Target, the Na+-translocating membrane potential-generating system MpsC domain-containing protein: MTKKTRSEMEDEFSKAMIRFEKDYFGRGSVEARTYILHDMILVRLRGILTPAEQTLAESREGMLMVKDTRRQLFETARPHLVEMVRQITGARMISLHSDMSTSSGERIVVLIVDTNLSNPG

Starting nanobody, numbered sequentially along its chain: QVQLVESGGGLVQAGGSLRLSCAASGSISSILLMGWYRQAPGKQRDFLAVIQNNGSARYADSVKGRFTISRDNAKNTAYLQMNSLKVEDTAVYYCAALVLEGGQYLYWGQGTQVTVSS

Structure prediction before any mutation:
């Protein structure tokens, strides 16, 4: 049996994702909520847009470029997410999916892992 | 800390062309985006174009097909090629750069005047 519950892993992941957002995008999220569903880790991040990004997102094409830039930064930081998953859950990350809404300032991140985490022990 | 300096503005007849340059200086290699805006007296700042470090670019509908943004990453310089200029393109043109430096910061140049005469 692992020494971490699902609830503990969810809490740790939420805190780690806020730190990750600050490190890679220059601002920690106002709120993060993590849900573990079998082999899926779903993270909802709120309050992620910086003042600079808000200015760029005032136009449709600026908004699309902010989304694309964030996606590329997220891919550059992929190794840190791989390590975060291993450290918190012990599982191996298989795939990463994310997108953001500039109108709501939210990001959804879905991490697929190689292990069912819903009933860790 | 990044400083942006625009150049290449001036007076041009309608139908003509101008090429603007924006040189970034400072101790950074993490310019995520460079872009161009313009502002005519008494009007809001208008977005024109933005370019990513990989060369991917987006344009306002009002300038598509007439304006082309490019960048030279080795020189930290962005360019705006403006063709088929119209009197309504008269404005101060500003360069902007989104820089990652422990946070994301948007820097602005001081602007260069473009005047299009009929």
């Amino acid at each position: 049996m692992t020494k971490k519950t699902r609830s503990e892993m969810e809490d740790e992941f939420s805190k780690a994702m806020i730190r990750f957002e600050k490190d890679y995008f220059g601002r920690g999220s106002v709120e993060a909520r993590t849900y573990i569903l079998h082999d899926m880790i779903l993270v909802r991040l709120r309050g992620i847009l910086t003042p600079a990004e808000q200015t760029l997102a005032e136009s449709r094409e600026g908004m699309l470029m902010v989304k694309d830039t964030r996606r590329q930064l997220f891919e550059t930081a992929r190794p840190h997410l791989v390590e975060m998953v291993r450290q918190i859950t012990g599982a191996r990350m298989i795939s990463l999916h994310s997108d953001m809404s500039t109108s709501s300032g939210e990001r959804i991140v879905v991490l697929i892992v190689d292990t069912n985490l819903s009933n860790p022990g | 800390q990044v400083q942006l300096v625009e150049s290449g503005g001036g007076l041009v007849q309608a139908g003509g062309s101008l090429r603007l340059s924006c040189a970034a200086s400072g101790s950074i290699s993490s310019i995520l985006l460079m872009g161009w805006y313009r502002q005519a007296p008494g009007k809001q700042r208008d977005f024109l174009a933005v370019i990513q470090n990989n060369g991917s670019a987006r344009y306002a509908d009002s300038v598509k097909g007439r304006f082309t943004i490019s960048r030279d990453n080795a020189k930290n310089t962005a360019y705006l090629q403006m063709n088929s200029l119209k009197v309504e393109d008269t404005a101060v043109y500003y360069c902007a750069a989104l820089v990652l430096e422990g946070g994301q910061y948007l820097y602005w140049g001081q602007g260069t005047q473009v005047t299009v005469s009929s």

All structures and binding outcomes here are computer predictions, not measurements.

## Candidate 1

What does p.Leu32Glu + p.Gln52Glu + p.Gly102Phe do to the starting nanobody?

It ranks far worse, so the starting design remains the running best. Binder Leu32 originally rests against target Thr69 and Leu73, while binder Gln52 meets target Met65 and hydrogen-bonds to Gln72. Burying charges there may be costly, but the mutant cannot be placed reliably, and no single mutation can be blamed.

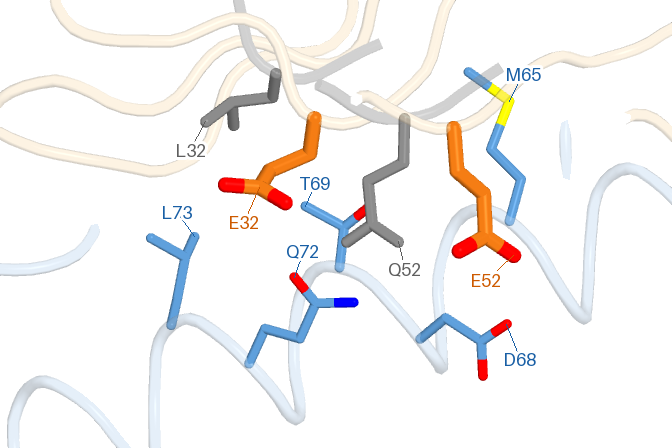
Binder p.Leu32Glu + p.Gln52Glu, with old side chains gray and new ones orange, near target Met65, Thr69, Gln72 and Leu73 in blue. Only one of the repeated predictions is pictured each time, with dashes for its possible hydrogen bonds; some don't hold up in repeat predictions, and the text doesn't count them.

## Candidate 2

How does p.Leu33Ile, in CDR1, fare?

It is predicted to boost binding and becomes the running best. Leucine reaches only target Met65, whereas isoleucine also touches Val66 and Thr69. Branching closer to the backbone seems to fit this helical surface better. Elsewhere, binder Gln104 gains a hydrogen bond to target Thr50.

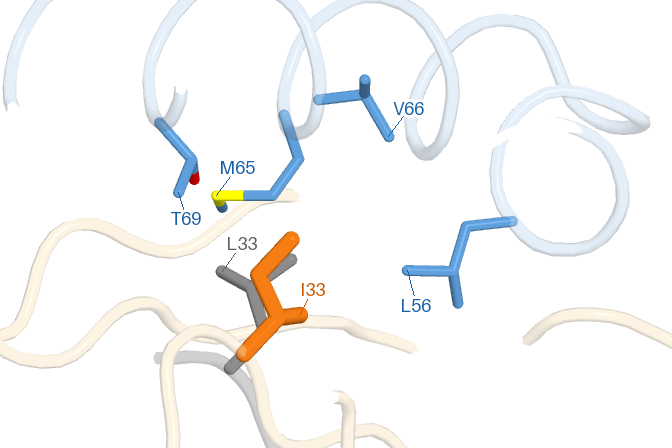
Binder p.Leu33Ile beside target Leu56, Met65, Val66 and Thr69.

## Candidate 3

What follows from p.Ser56Arg, in CDR2?

The ranking hardly moves, and the mutation is not kept. Serine only grazes target Met65. Arginine forms a salt bridge with target Asp68 but also approaches the target's positive Arg71, so attraction and repulsion may cancel.

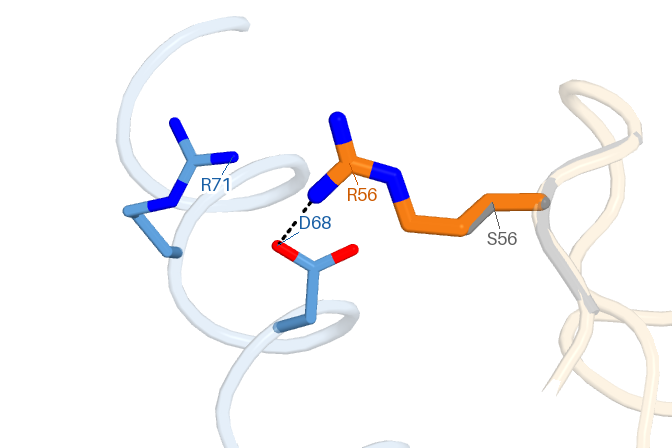
Binder p.Ser56Arg with target Asp68 and Arg71.

## Candidate 4

Where does the CDR2 pair p.Val50Trp + p.Asn54Leu rank?

Far worse than the running best, which stands. Tryptophan keeps valine's contact with target Met65 and adds Leu56, while leucine touches target Gln72 without asparagine's hydrogen bond. Binder Arg58 gains a salt bridge to target Asp68, but binder Phe47, Gln52 and Arg58 all lose other contacts. The bulky ring may displace its neighbours, though the mutations are not tested separately.

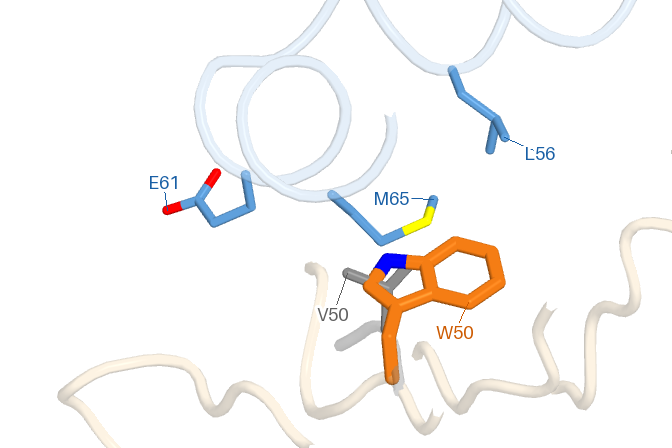
Binder p.Val50Trp among target Leu56, Glu61 and Met65.

## Candidate 5

What happens with p.Ser56Arg + p.Leu98Phe + p.Tyr105Ile?

Predicted binding stays about level, and the running best is unchanged. In CDR3, Phe98 adds target Glu53 to leucine's contacts with Ala52 and Leu56, while position 105 stays peripheral. Binder Arg56 again sits near both Asp68 and Arg71 of the target. Gains elsewhere, including a hydrogen bond from binder Asn53 to target Gln72, may be offset as binder Gln52 loses its bonds to target Asp68 and Thr69.

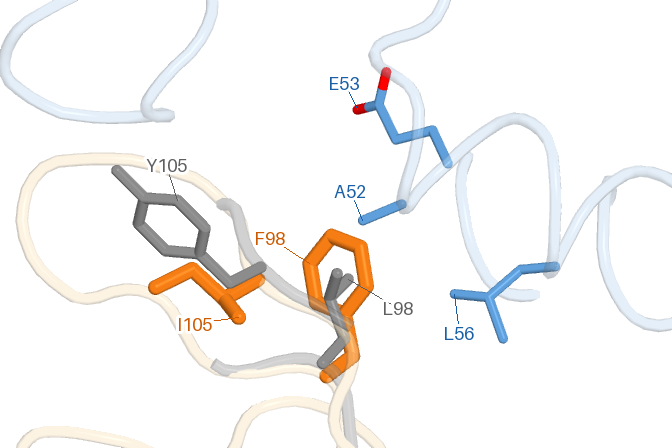
Binder p.Leu98Phe + p.Tyr105Ile near target Ala52, Glu53 and Leu56.

## Candidate 6

How does p.Tyr59Trp + p.Leu98Gly + p.Gly103Glu compare?

It is predicted to diminish binding sharply and is dropped. No dependable complex emerges. Binder Tyr59 and Gly103 have little contact to lose, but Leu98 lies against target Ala52 and Leu56. Removing that hydrophobic side chain is a plausible cause, although the other mutations may contribute.

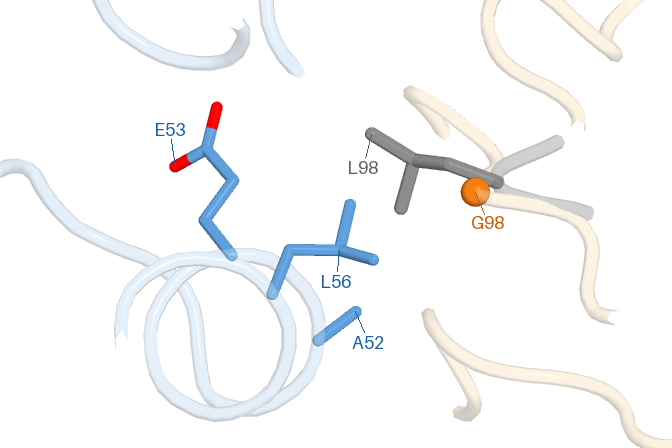
Binder p.Leu98Gly laid onto the earlier design's pose, by target Ala52, Glu53 and Leu56.

## Candidate 7

What is the effect of p.Gly103Ser + p.Leu106Tyr, both in CDR3?

The pair ranks far worse and is set aside. In the running best, Leu106 nestles against target Ala52, Thr55 and Leu56, and binder Gly103 brushes target Gly26. Tyrosine may be too large, or the loop may need glycine's flexibility. The mutant's placement is too uncertain to tell.

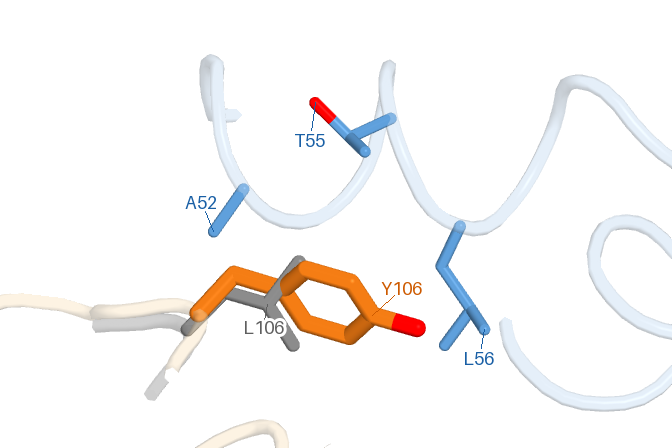
Binder p.Leu106Tyr with target Ala52, Thr55 and Leu56.

## Candidate 8

What does p.Leu98Phe do on its own?

It ranks far worse, leaving the running best in place. Leucine contacts target Ala52 and Leu56, but with phenylalanine there is no trustworthy arrangement to inspect. Candidate 5 tolerates the same ring, so its effect appears to depend on the accompanying mutations.

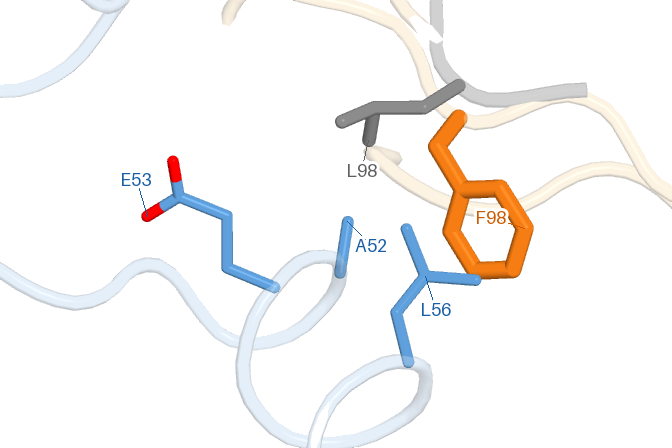
Binder p.Leu98Phe overlaid on the earlier design's pose, near target Ala52, Glu53 and Leu56.

## Candidate 9

How does the design respond to p.Asn54Gly, in CDR2?

It ranks about the same, and the mutation is not adopted. Asparagine hydrogen-bonds to target Gln72, whereas glycine makes no lasting contact. That bond seems dispensable, perhaps because water can satisfy the same polar groups.

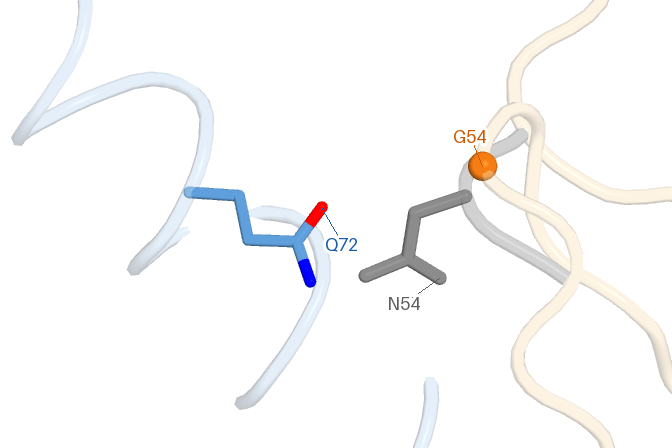
Binder p.Asn54Gly beside target Gln72.

## Candidate 10

What comes of p.Gln52Asn + p.Asn54Gly + p.Ser56Arg?

This combination ranks better, and all three mutations enter the running best. The shorter binder Asn52 keeps target Met65, lies against Thr69, and hydrogen-bonds to Thr69 and Gln72 instead of Asp68 and Thr69. Binder Gly54 gives up the bond to target Gln72. Binder Arg56 and Arg58 both form salt bridges with target Asp68, and Arg56 no longer crowds target Arg71 as it does in candidate 3. Since the mutations at 54 and 56 are each neutral alone, the gain probably involves Asn52 or cooperation within the loop.

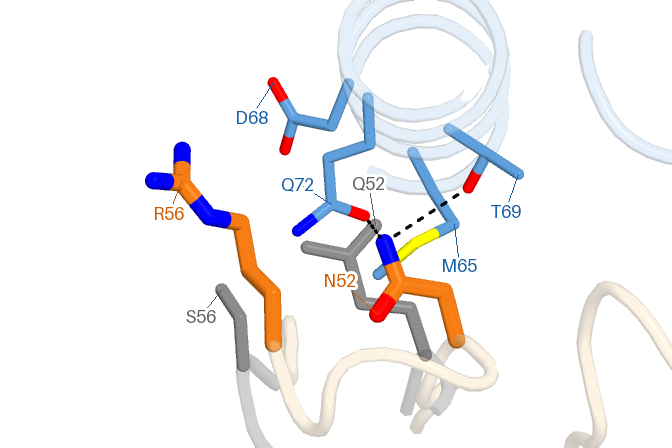
Binder p.Gln52Asn + p.Ser56Arg facing target Met65, Asp68, Thr69 and Gln72.

## Candidate 11

Where does p.Leu98Phe + p.Tyr105Ile rank on this background?

It ranks better and becomes the running best. Binder Phe98 spans target Ala52, Glu53 and Leu56, a broader patch than leucine covers, although binder Ile33 and Leu106 lose touch with that Leu56. Binder Ile105, like the tyrosine before it, only skims target Ala52. Set beside candidates 5 and 8, this suggests that the ring's value depends on Ile105, the altered CDR2 or both. The contacts do not reveal why.

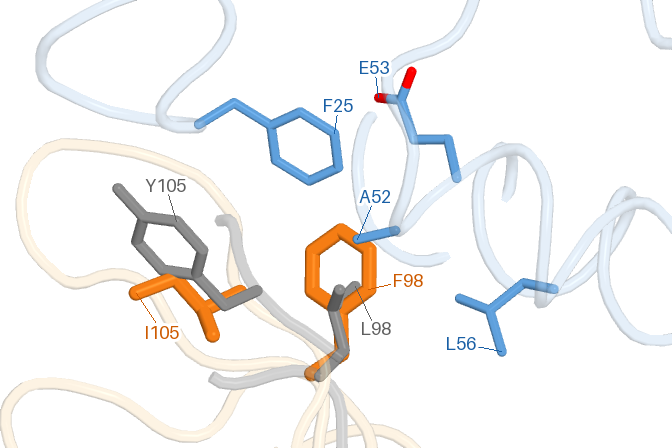
Binder p.Leu98Phe + p.Tyr105Ile with target Phe25, Ala52, Glu53 and Leu56.

## Candidate 12

What does p.Asn53Pro + p.Arg58Lys + p.Gly102Lys change?

It is predicted to diminish binding greatly and is discarded. Binder Lys58 still lies along target Glu61, Leu64 and Met65, but lacks arginine's salt bridges to Glu61 and Asp68 despite having the same charge. Hydrogen bonds also disappear from binder position 53 to target Gln72, from the backbone of binder position 102 to target Lys22, and from binder Asn52 to target Thr69 and Gln72. These polar losses probably share the blame.

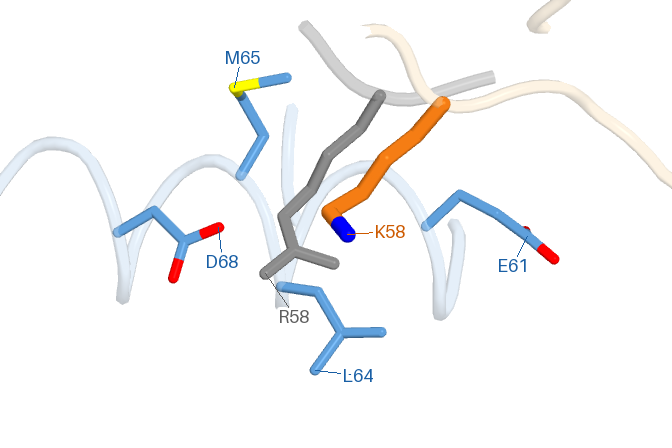
Binder p.Arg58Lys near target Glu61, Leu64, Met65 and Asp68.

## Candidate 13

How does p.Ile33Leu + p.Phe98Leu, restoring two starting residues, fare?

It ranks far worse, so Ile33 and Phe98 stay. Binder Leu33 holds target Met65 but loses Thr69, and binder Leu98 makes only glancing contact with target Ala52 and Leu56. Binder Leu100 also parts from target Phe25. Both substitutions stay hydrophobic, which suggests that shape matters at one or both positions.

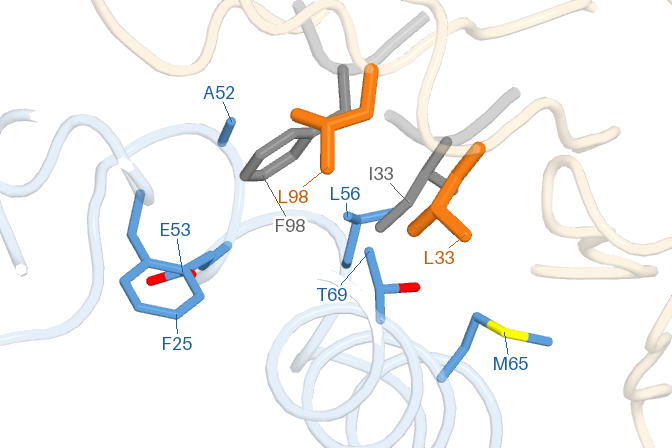
Binder p.Ile33Leu + p.Phe98Leu with target Phe25, Ala52, Leu56, Met65 and Thr69.

## Candidate 14

What results from p.Tyr59Asp + p.Leu100Gln?

The candidate ranks far worse and is not kept. In CDR3, Gln100 retains leucine's contact with target Phe25 and adds a hydrogen bond to the backbone of target Tyr24. Binder Asp59 remains marginal, though it brings negative charge toward target Glu61. The damage may be indirect: binder Arg56 loses its salt bridge to target Asp68, and binder Asn52 its close fit against target Thr69.

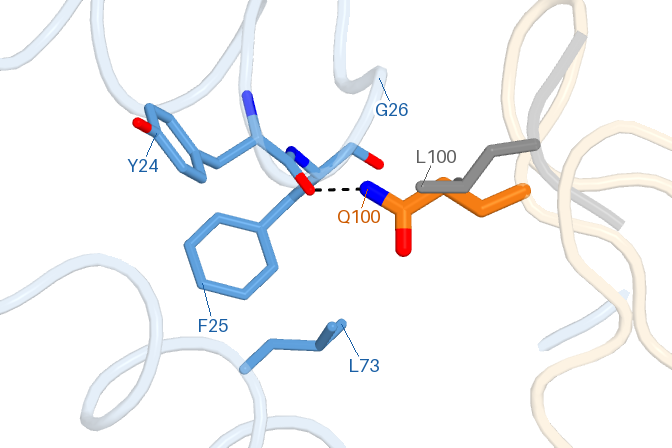
Binder p.Leu100Gln beside target Tyr24, Phe25, Gly26 and Leu73.

## Candidate 15

What does the reversion p.Arg56Ser do?

It is predicted to diminish binding, so arginine is retained. Serine trades the salt bridge with target Asp68 for a hydrogen bond to target Gln72, while binder Asn53 loses its own bond to that residue. This isolates a benefit from Arg56 that is absent in candidate 3, perhaps because the reshaped loop keeps it away from target Arg71.

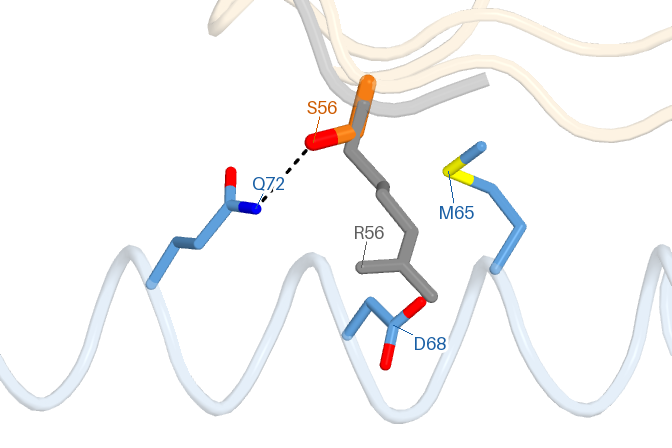
Binder p.Arg56Ser near target Met65, Asp68 and Gln72.

## Candidate 16

How does p.Ile33Glu + p.Tyr59Leu compare with the running best?

It ranks far worse, and neither mutation is carried forward. No convincing binding geometry is found. Binder Ile33 sits against target Met65 and Thr69, where glutamate would probably have to shed water without a compensating charge. That is a likelier cause than the change at peripheral binder position 59, but it is not isolated.

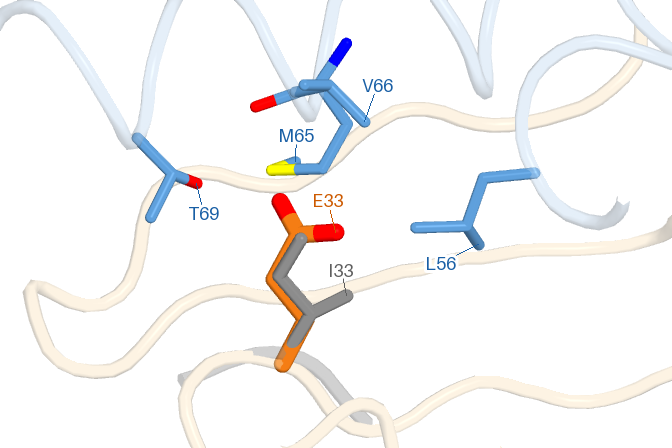
Binder p.Ile33Glu placed on the earlier design's pose, among target Leu56, Met65, Val66 and Thr69.

## Candidate 17

What happens with p.Leu32Tyr + p.Ile33Ser + p.Arg58Tyr?

Binding is predicted to diminish steeply, and the running best holds. The mutations replace the CDR1 side chains covering target Met65, Thr69 and Leu73, and remove the charge that pairs with target Glu61 and Asp68. Any of these could matter, and the modelled complex is too uncertain to separate them.

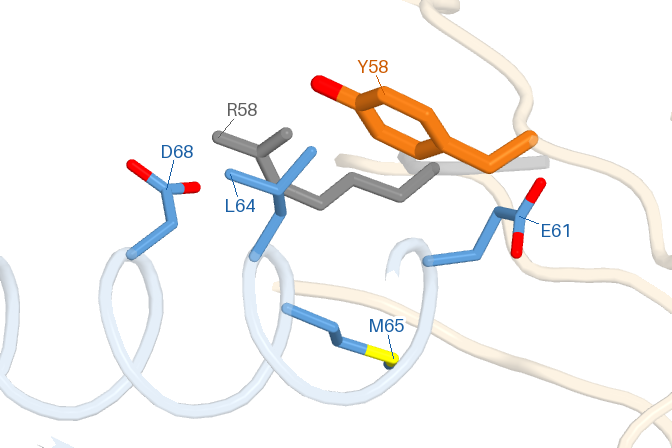
Binder p.Arg58Tyr with target Glu61, Leu64, Met65 and Asp68.

## What the target wants

The overall best is candidate 11, which carries p.Leu33Ile + p.Gln52Asn + p.Asn54Gly + p.Ser56Arg + p.Leu98Phe + p.Tyr105Ile. It ranks far better than the start, with a confidently predicted interface.

Its sequence: QVQLVESGGGLVQAGGSLRLSCAASGSISSILIMGWYRQAPGKQRDFLAVINNGGRARYADSVKGRFTISRDNAKNTAYLQMNSLKVEDTAVYYCAAFVLEGGQILYWGQGTQVTVSS

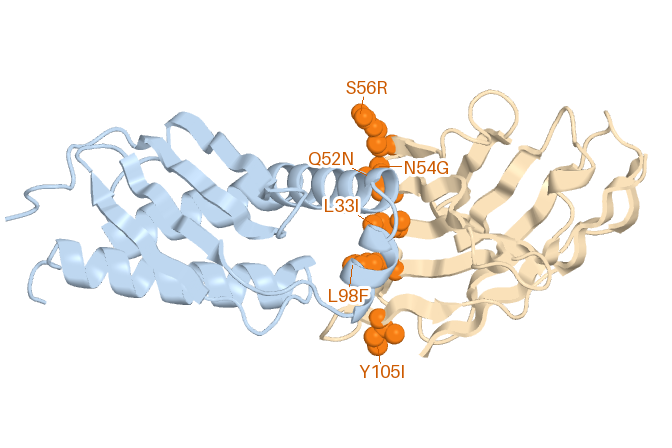
The whole final complex, with the target pale blue, the binder pale orange and side chains that differ from the start as orange spheres.

Against the target's helical patch of Met65, Thr69 and Leu73, the predictions favor compact hydrophobic side chains: binder Leu32, Val50 and especially Ile33, which helps on its own. Binder Phe98 and Leu106 cover another patch around target Ala52, Thr55 and Leu56, though Phe98 is favored only alongside Ile105 and the altered CDR2. Binder Leu100 covers target Phe25.

Around these patches, the favored design places binder Arg56 and Arg58 at target Asp68, with Arg58 also reaching target Glu61. Short amides at binder positions 52 and 53 supply hydrogen bonds around target Thr69 and Gln72. Binder Gln104 bonds to target Phe25, Thr50 and Glu53, while framework Arg45 and Phe47 meet target Glu58, Ser59 and Glu61, but these binder positions are untested.

The predictions argue against acidic residues at binder positions 32, 33 and 52, large rings at 50 and 106, glycine at 98, and replacing Arg58 or Leu100. Each warning comes from combined mutations, so it marks a likely risk rather than a proven cause.